# Design review of a minibinder against ribonuclease VapC

A tyrosine on one of the target's helices marked this site, lying between a hydrophobic patch and a loop rich in polar and charged residues. The target was ribonuclease VapC from Thermococcaceae, and the binder was a 67-residue miniprotein with an N-terminal loop and three helices.

Target sequence: MGGVAVVDTNVLLYSVNRSSERYEEARDIINSLDRIVLPTIVVYEFVWNLAVAGASPQEAERTLSKILLNERVALADDRGYLLSAFELFGNLGLKHYNDSVILAIAKEVGTLASYDKKLRNRARKVGIKTIPEVLE

Starting binder sequence: DDDYLGEWSAERRRRFSLYTAMLAAVDRLPDSPEAEEIKRRFYEAFEDAVENGETPEALRRRMRELQ

Predicted structure:
Amino acid sequence: MGGVAVVDTNVLLYSVNRSSERYEEARDIINSLDRIVLPTIVVYEFVWNLAVAGASPQEAERTLSKILLNERVALADDRGYLLSAFELFGNLGLKHYNDSVILAIAKEVGTLASYDKKLRNRARKVGIKTIPEVLE
Amino acid sequence: DDDYLGEWSAERRRRFSLYTAMLAAVDRLPDSPEAEEIKRRFYEAFEDAVENGETPEALRRRMRELQ
């Protein structure tokens, strides 16, 4: 019943915060996967979000360490996707490059876990399955 | 027992809870240039409030006013 998915930043953020209204669903998604693919760009974004939220470096390190200790987490090497991401922009501007790298990796993996309506729509247009299947 | 925030201060947990609530609200915005601008303003306001040491209560008011 498990599977493999690229998990984007917001799913990861909700999954670590018990007080989030999306915590339970995000935890269910994470726990349903046999393998959780984290592009390193998602890790950078995750830490940046913790910084915006005001975490100390020590707090952020502890949280990230716990995520990376999960046996099912596999860091993805973004280096092979830096140029192929340019094929996935559609009609979007260059500021969407980071999301395009995530999509390039998710295209190879087959599935993307995300709550971002725009990213999910972009994913489906190129044959990537999205979870949750339906938002709200 | 996955307490990813167990060693965070109570104040930072409250700020993070406000942050994830903001993210959930932003996720519901339509796919439009106007929504992208609103997202950017939320991130900027949140970062600014944290840098200025605003209380979680003051931050909540600031976030509400951006809506």

All structures and effects on binding were computed with a predictive model rather than measured.

At the start, the binder's Tyr4, Leu5, Trp8 and Phe16 covered the hydrophobic patch, which included target Val16, Leu50 and Ile67. The binder's first helix ran past target Tyr14 toward Glu21 and Arg22. Each step made its swaps on the best design so far, called the reference.

Step 1. With Ser17Asp and Asp27Glu in the first helix, the design was predicted to bind more tightly and became the reference. Binder Ser17 had hydrogen-bonded to target Ser19, whereas Asp17 rested against that serine and bonded to target Asn17. The longer Glu27 kept the aspartate's hydrogen bonds to target Asn10 and Tyr14 and its salt bridge to Arg22, and added packing against Asn10 and Tyr14. Either the new bonding partner or the extra reach could have helped.

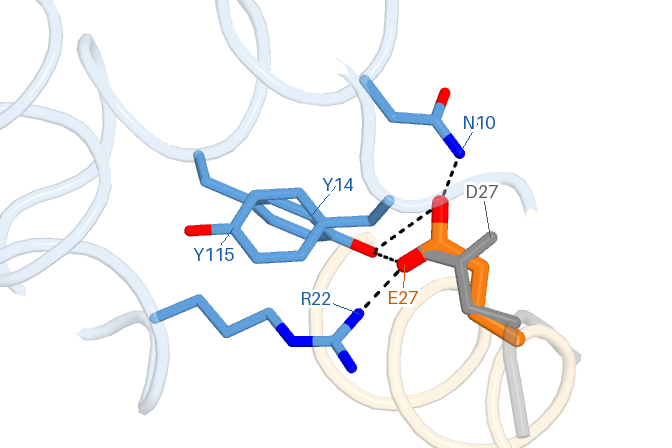
Asp27Glu is shown with the old side chain in gray, the new one in orange, and target Asn10, Tyr14, Arg22 and Tyr115 in blue. Throughout, dashed lines are the polar contacts of just the one model drawn; the description keeps to bonds found in a majority of the models.

Step 2. Glu36Arg and Glu47Gln, in the second helix, gave a design predicted to bind far more weakly, and both were dropped. Binder Glu36 had formed a salt bridge with target Lys118, and Glu47 had lain against target Val52. The variant could not be placed reliably, so its contacts were unknown. An arginine facing a lysine would plausibly be repelled, but neither swap was tested alone.

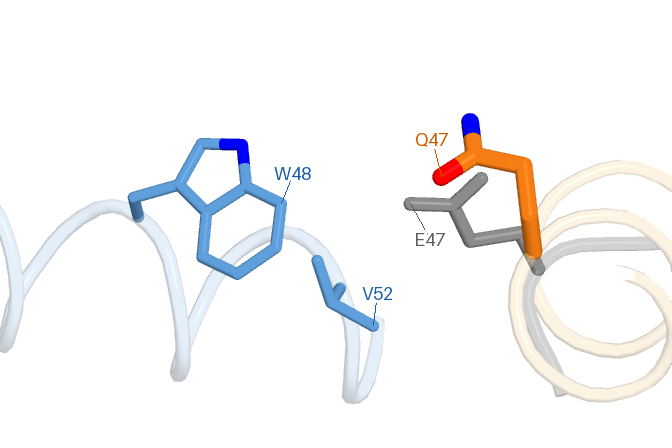
Glu47Gln is drawn on the reference's pose beside target Trp48 and Val52.

Step 3. The single swap Ala24Tyr led to tighter predicted binding and was carried forward. Like the alanine, this first-helix tyrosine made a backbone hydrogen bond to target Tyr14 and touched Tyr14, Glu21 and Arg22, but its broad ring probably covered them more fully. Elsewhere, binder Tyr4 gained contact with target Arg27, and binder Arg28 bonded to the backbone of target Glu136. The gain came even though binder Glu27 lost touch with target Asn10 and Tyr115.

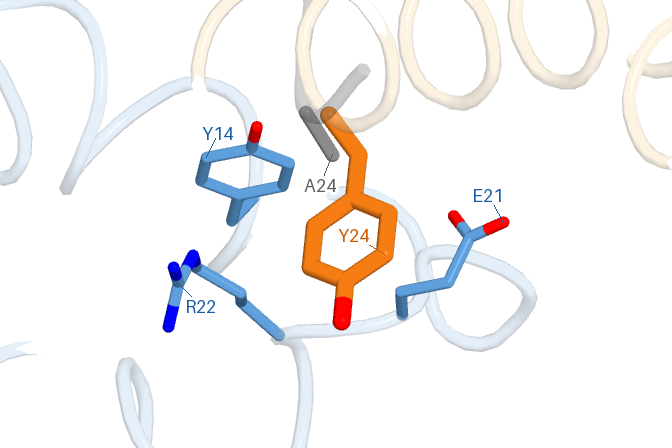
Ala24Tyr is shown with target Tyr14, Glu21 and Arg22.

Step 4. Glu7Gly, in the N-terminal loop, left predicted binding about the same and was not kept. The glutamate's packing and salt bridge with target Arg62 gave way to a backbone hydrogen bond with that residue. The salt bridge therefore seemed dispensable, as solvent-exposed ion pairs often are.

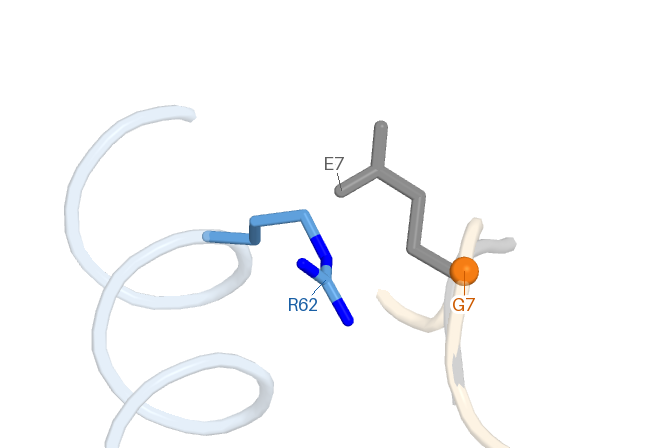
Glu7Gly is shown beside target Arg62.

Step 5. A variant carrying Tyr24Gln and Tyr43Leu was predicted to bind more weakly, so the reference stood. Binder Gln24 hydrogen-bonded to target Glu21 but lacked the ring's packing against Tyr14 and Glu21. In the second helix, Leu43 did not maintain the tyrosine's contact with target Val52. Lost aromatic surface at either position could have accounted for the decline.

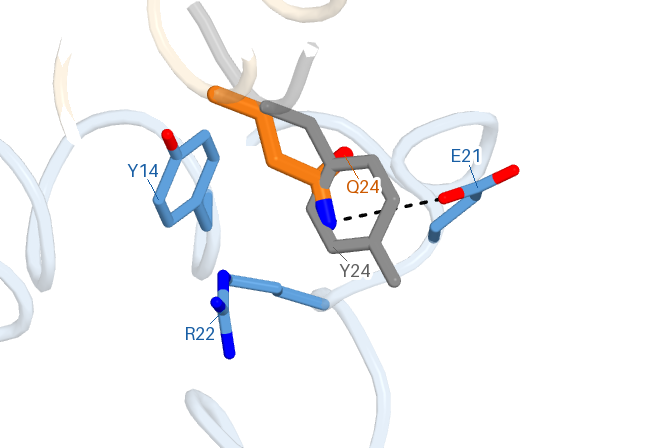
Tyr24Gln is shown with target Tyr14, Glu21 and Arg22.

Step 6. Ser9His and Leu29Glu made little difference to predicted binding, and neither was retained. Binder position 9 bonded to target Glu59 through its backbone, which histidine could do as well as serine. Binder Leu29 had only grazed target Lys117, and the glutamate found no lasting partner. Neither loop side chain appeared to contribute much.

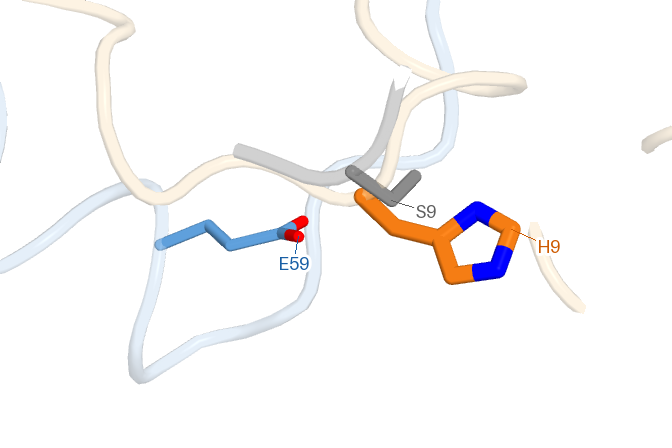
Ser9His is shown beside target Glu59.

Step 7. Predicted binding weakened with Asp17Leu and Leu23Met, and the pair was set aside. Binder Asp17, only loosely touching target Asn17 and Ser19 in this reference, became a leucine lying against Ser19. Binder Met23 kept the contacts with target Leu13 and Tyr14 and also reached Asn10, while binder Leu5 lost target Val16. Both new side chains brought nonpolar surface against polar residues, a possible cost that could not be assigned to either one.

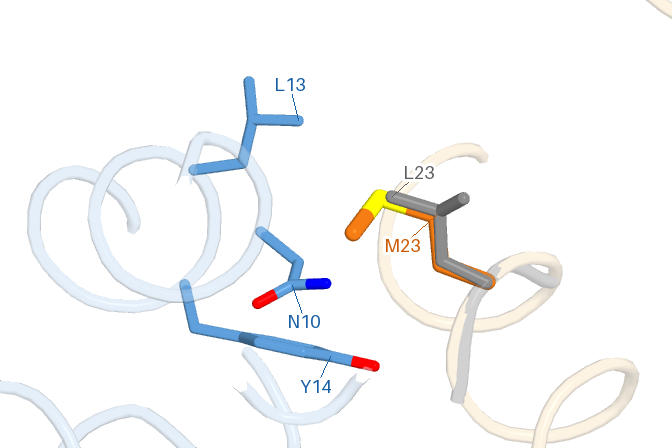
Leu23Met is shown with target Asn10, Leu13 and Tyr14.

Step 8. The Arg28Tyr variant was predicted to bind about as tightly as the reference, which stayed in place. The arginine, late in the first helix, had bonded to the backbone of target Glu136 while sitting near the like charge of target Arg22. Tyrosine hydrogen-bonded to Arg22 instead. Relief of the repulsion may have been offset by the loss of the Glu136 bond.

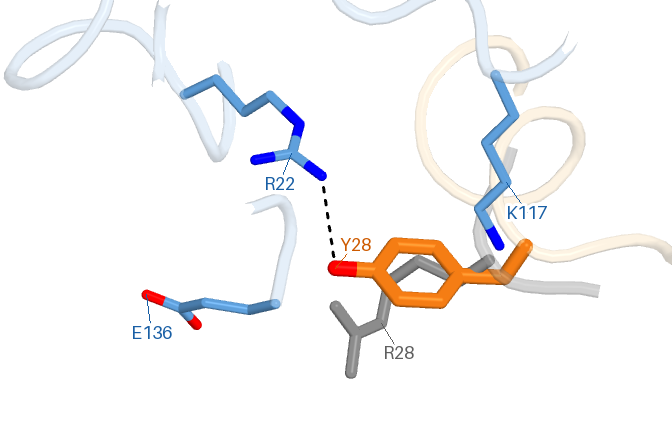
Arg28Tyr is shown with target Arg22, Lys117 and Glu136.

Step 9. With Leu23Pro, the design was predicted to bind far more weakly and was discarded. The leucine had nestled against target Leu13 and Tyr14, and no dependable arrangement emerged for the variant. Proline lacks the backbone amide hydrogen that a helix needs, so it probably distorted the main binding helix as well as removing that packing.

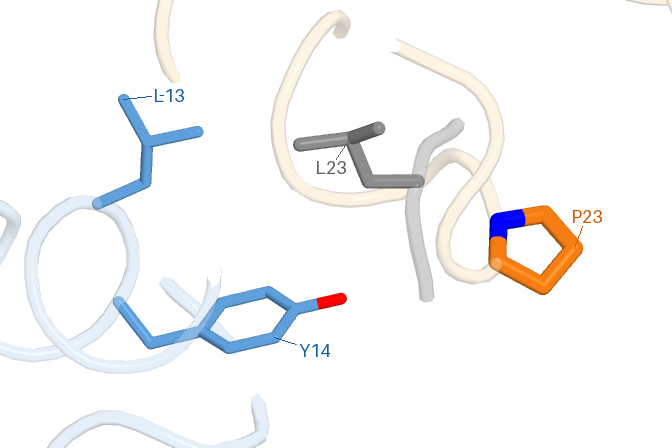
Leu23Pro is shown beside target Leu13 and Tyr14.

Step 10. Glu7His together with Arg60His produced no clear change in predicted binding and was not adopted. Binder His7 gave up the salt bridge to target Arg62 but touched Glu59, Arg62 and Thr63, hydrogen-bonding to Thr63 and the Glu59 backbone. In the third helix, His60 lost the arginine's salt bridge to target Glu21. The gains and losses may have cancelled, or all may have been small.

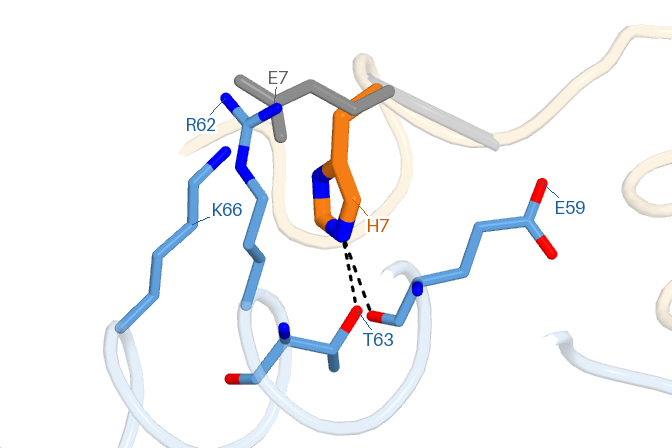
Glu7His is shown with target Glu59, Arg62, Thr63 and Lys66.

Step 11. When Ser9His was paired with Arg15Ile, predicted binding held roughly level and the reference was unchanged. Binder His9 again preserved the backbone bond to target Glu59. Binder Arg15 had bonded to the backbone of target Val52 and Ala53 and lain across Ala53 and Gly54, whereas isoleucine merely brushed Ala53. Those arginine contacts apparently added little.

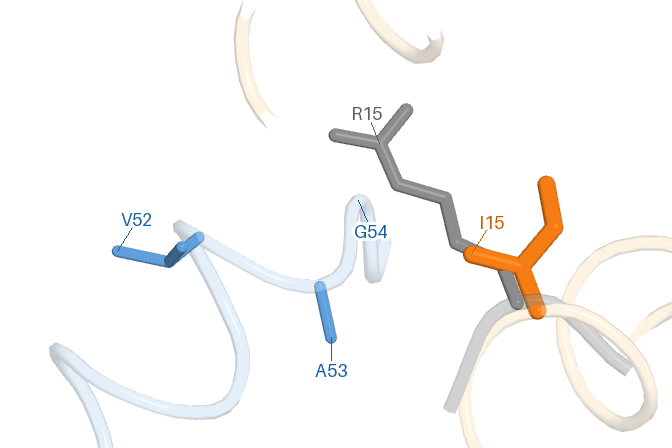
Arg15Ile is shown with target Val52, Ala53 and Gly54.

Step 12. Asp2Asn and Tyr4Arg made predicted binding much weaker, and both were rejected. Binder Asp2 had been only marginally in contact, but Tyr4 had packed against target Val16, Arg27, Lys66 and Ile67 and hydrogen-bonded to Arg27. The variant's placement was too uncertain to give new contacts. Tyr4Arg was the likelier cause, though not isolated, since it replaced a ring with a positive charge among hydrophobic and basic residues.

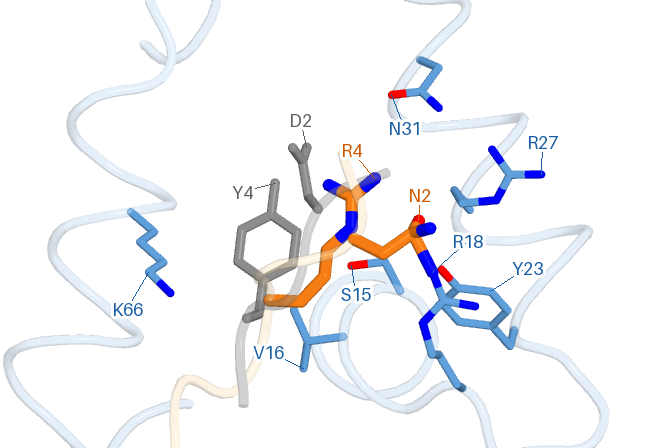
Tyr4Arg and Asp2Asn are shown with target residues including Val16, Arg18, Tyr23, Arg27 and Lys66.

Step 13. With Ala10Pro and Arg12Ser, the design was predicted to bind more tightly and became the new reference. Binder position 10 had no steady contact before or after. Binder Arg12 had stretched over target Gly54, Ala55 and Glu59 and formed a salt bridge with Glu59, while Ser12 simply hydrogen-bonded to that glutamate. These reduced contacts did not explain the gain. Proline may have stabilized the start of the first helix, where it is much better tolerated than in the middle.

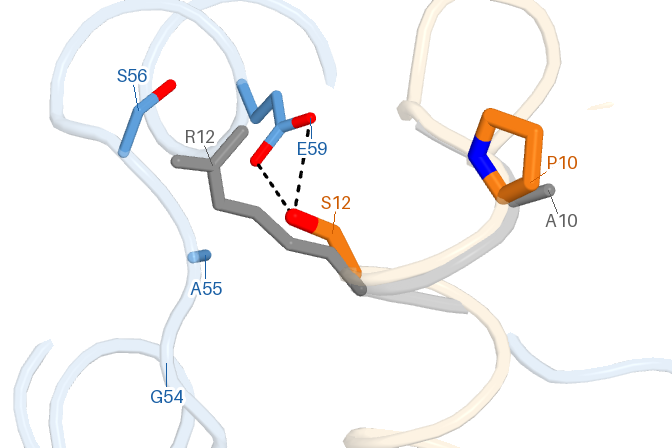
Arg12Ser and Ala10Pro are shown with target Gly54, Ala55, Ser56 and Glu59.

Step 14. Asp17Leu combined with Tyr19Ser sharply weakened predicted binding and went no further. Binder Leu17 traded the aspartate's hydrogen bond with target Asn17 for contact with Ser19. Binder Tyr19 had bonded to target Asn49 and covered Asn49, Val52 and Ala53, but serine scarcely reached Ala53. The fall was larger than in step 7, which also included Asp17Leu, suggesting that the missing ring mattered, although the references differed.

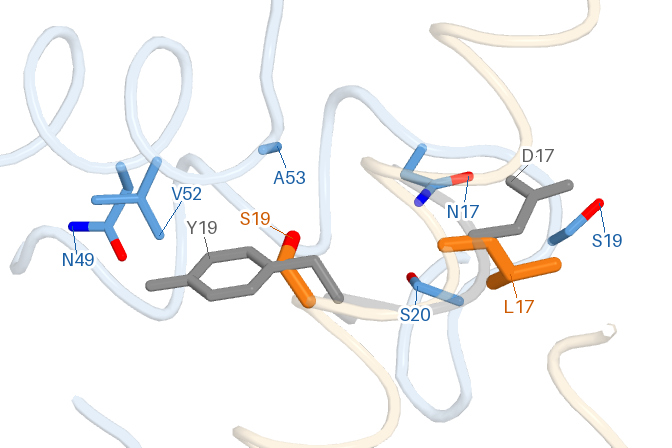
Tyr19Ser and Asp17Leu are shown with target Asn17, Ser19, Ser20, Asn49, Val52 and Ala53.

Step 15. Glu7Arg alone gave a design predicted to bind more weakly, so the glutamate stayed. The new arginine still lay against target Arg62, now bringing like charges together. Since glycine and the largely neutral histidine had been tolerated here, repulsion was a better explanation than loss of the acid.

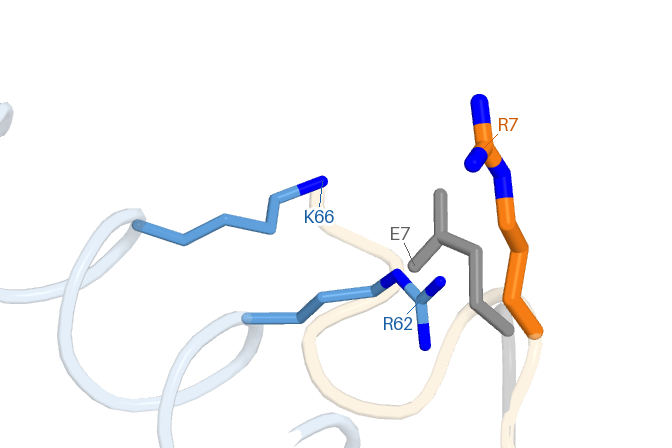
Glu7Arg is shown beside target Arg62 and Lys66.

Step 16. Arg15Met and Glu27Thr lowered the predicted affinity and were left behind. Binder Met15 settled against target Ala53 and Gly54, which the arginine had only skimmed in this reference. Binder Thr27 lost the glutamate's hydrogen bond to target Tyr14 and its salt bridge to Arg22. Position 15 had accepted a swap in step 11, so the short, uncharged threonine was the more probable cause.

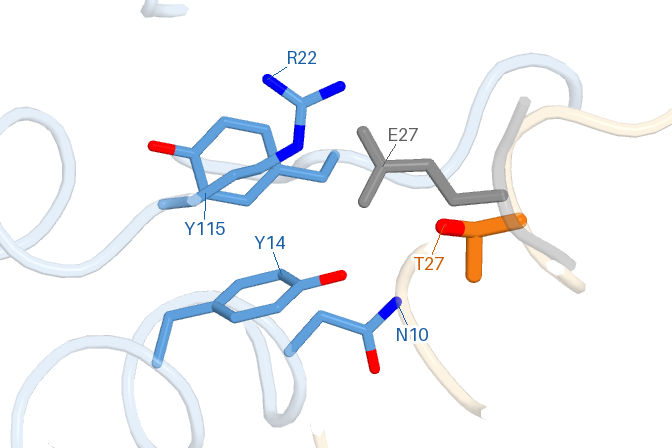
Glu27Thr is shown with target Asn10, Tyr14, Arg22 and Tyr115.

Step 17. After Asp17Glu and Tyr19Val, the design was predicted to bind more weakly, and the reference was retained. Binder Glu17 touched target Ser19 without bonding to Asn17. Binder Val19 held on to target Ala53 but lost Asn49 and Val52. Valine may have replaced part of the ring's packing, which would fit a milder decline than with serine, though position 17 also differed between those variants.

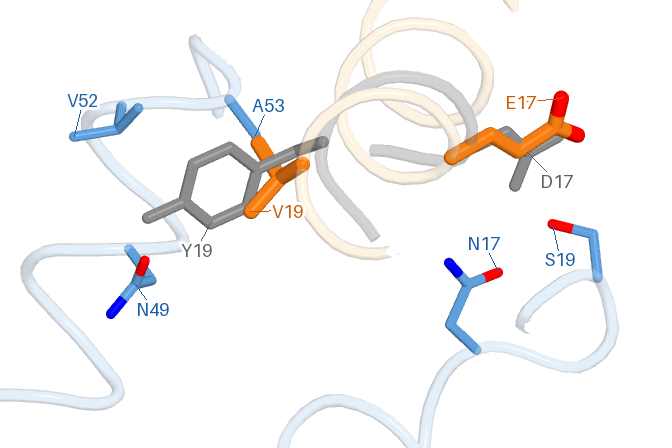
Tyr19Val and Asp17Glu are shown with target Asn17, Ser19, Asn49, Val52 and Ala53.

Step 18. Ala21Gly resulted in weaker predicted binding and was not taken up. The alanine's faint contact with target Glu21 disappeared, as did the salt bridge from binder Arg60 to that residue. That bridge had been lost without a net penalty in step 10, so the cause may instead have been glycine's tendency to loosen a helix.

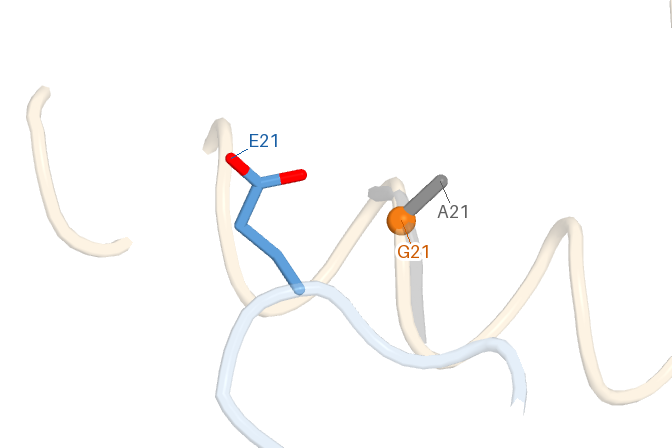
Ala21Gly is shown beside target Glu21.

The best design overall came from step 13. It carried Ala10Pro, Arg12Ser, Ser17Asp, Ala24Tyr and Asp27Glu, and was predicted to bind far more tightly than the starting design, with a confidently modelled interface.

Final binder sequence: DDDYLGEWSPESRRRFDLYTAMLYAVERLPDSPEAEEIKRRFYEAFEDAVENGETPEALRRRMRELQ

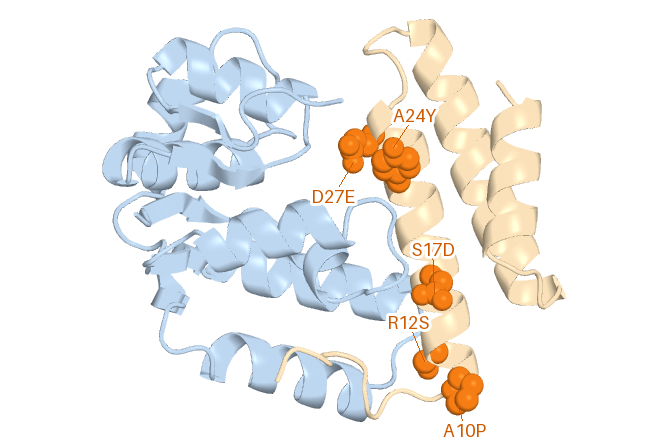
The whole final complex is shown with the target in pale blue, the binder in pale orange, and side chains that differ from the start as orange spheres.

The predictions favored a binder that presented aromatic rings from its N-terminal loop and an intact first helix. The clearest case was Tyr24, lying over target Tyr14, Glu21 and Arg22. Paired swaps also supported Tyr19 against target Asn49, Val52 and Ala53, and Tyr4 among target Val16, Arg27, Lys66 and Ile67. Binder Leu5, Trp8 and Phe16 covered the hydrophobic patch and Thr20 bonded to target Asn17, but these were never varied. On the polar side, again judged from paired swaps, the predictions favored a long acid at binder position 27 for target Tyr14 and Arg22, and a short acid at position 17 for target Asn17.

Proline at binder position 10 and serine at 12 were favored as a pair, while positions 9, 15, 28, 29 and 60 appeared more forgiving. The predictions argued against proline or glycine in the middle of the first helix, smaller replacements for the interface tyrosines, and positive charge facing the target's basic residues, most clearly at binder position 7 and probably also at 4 and 36.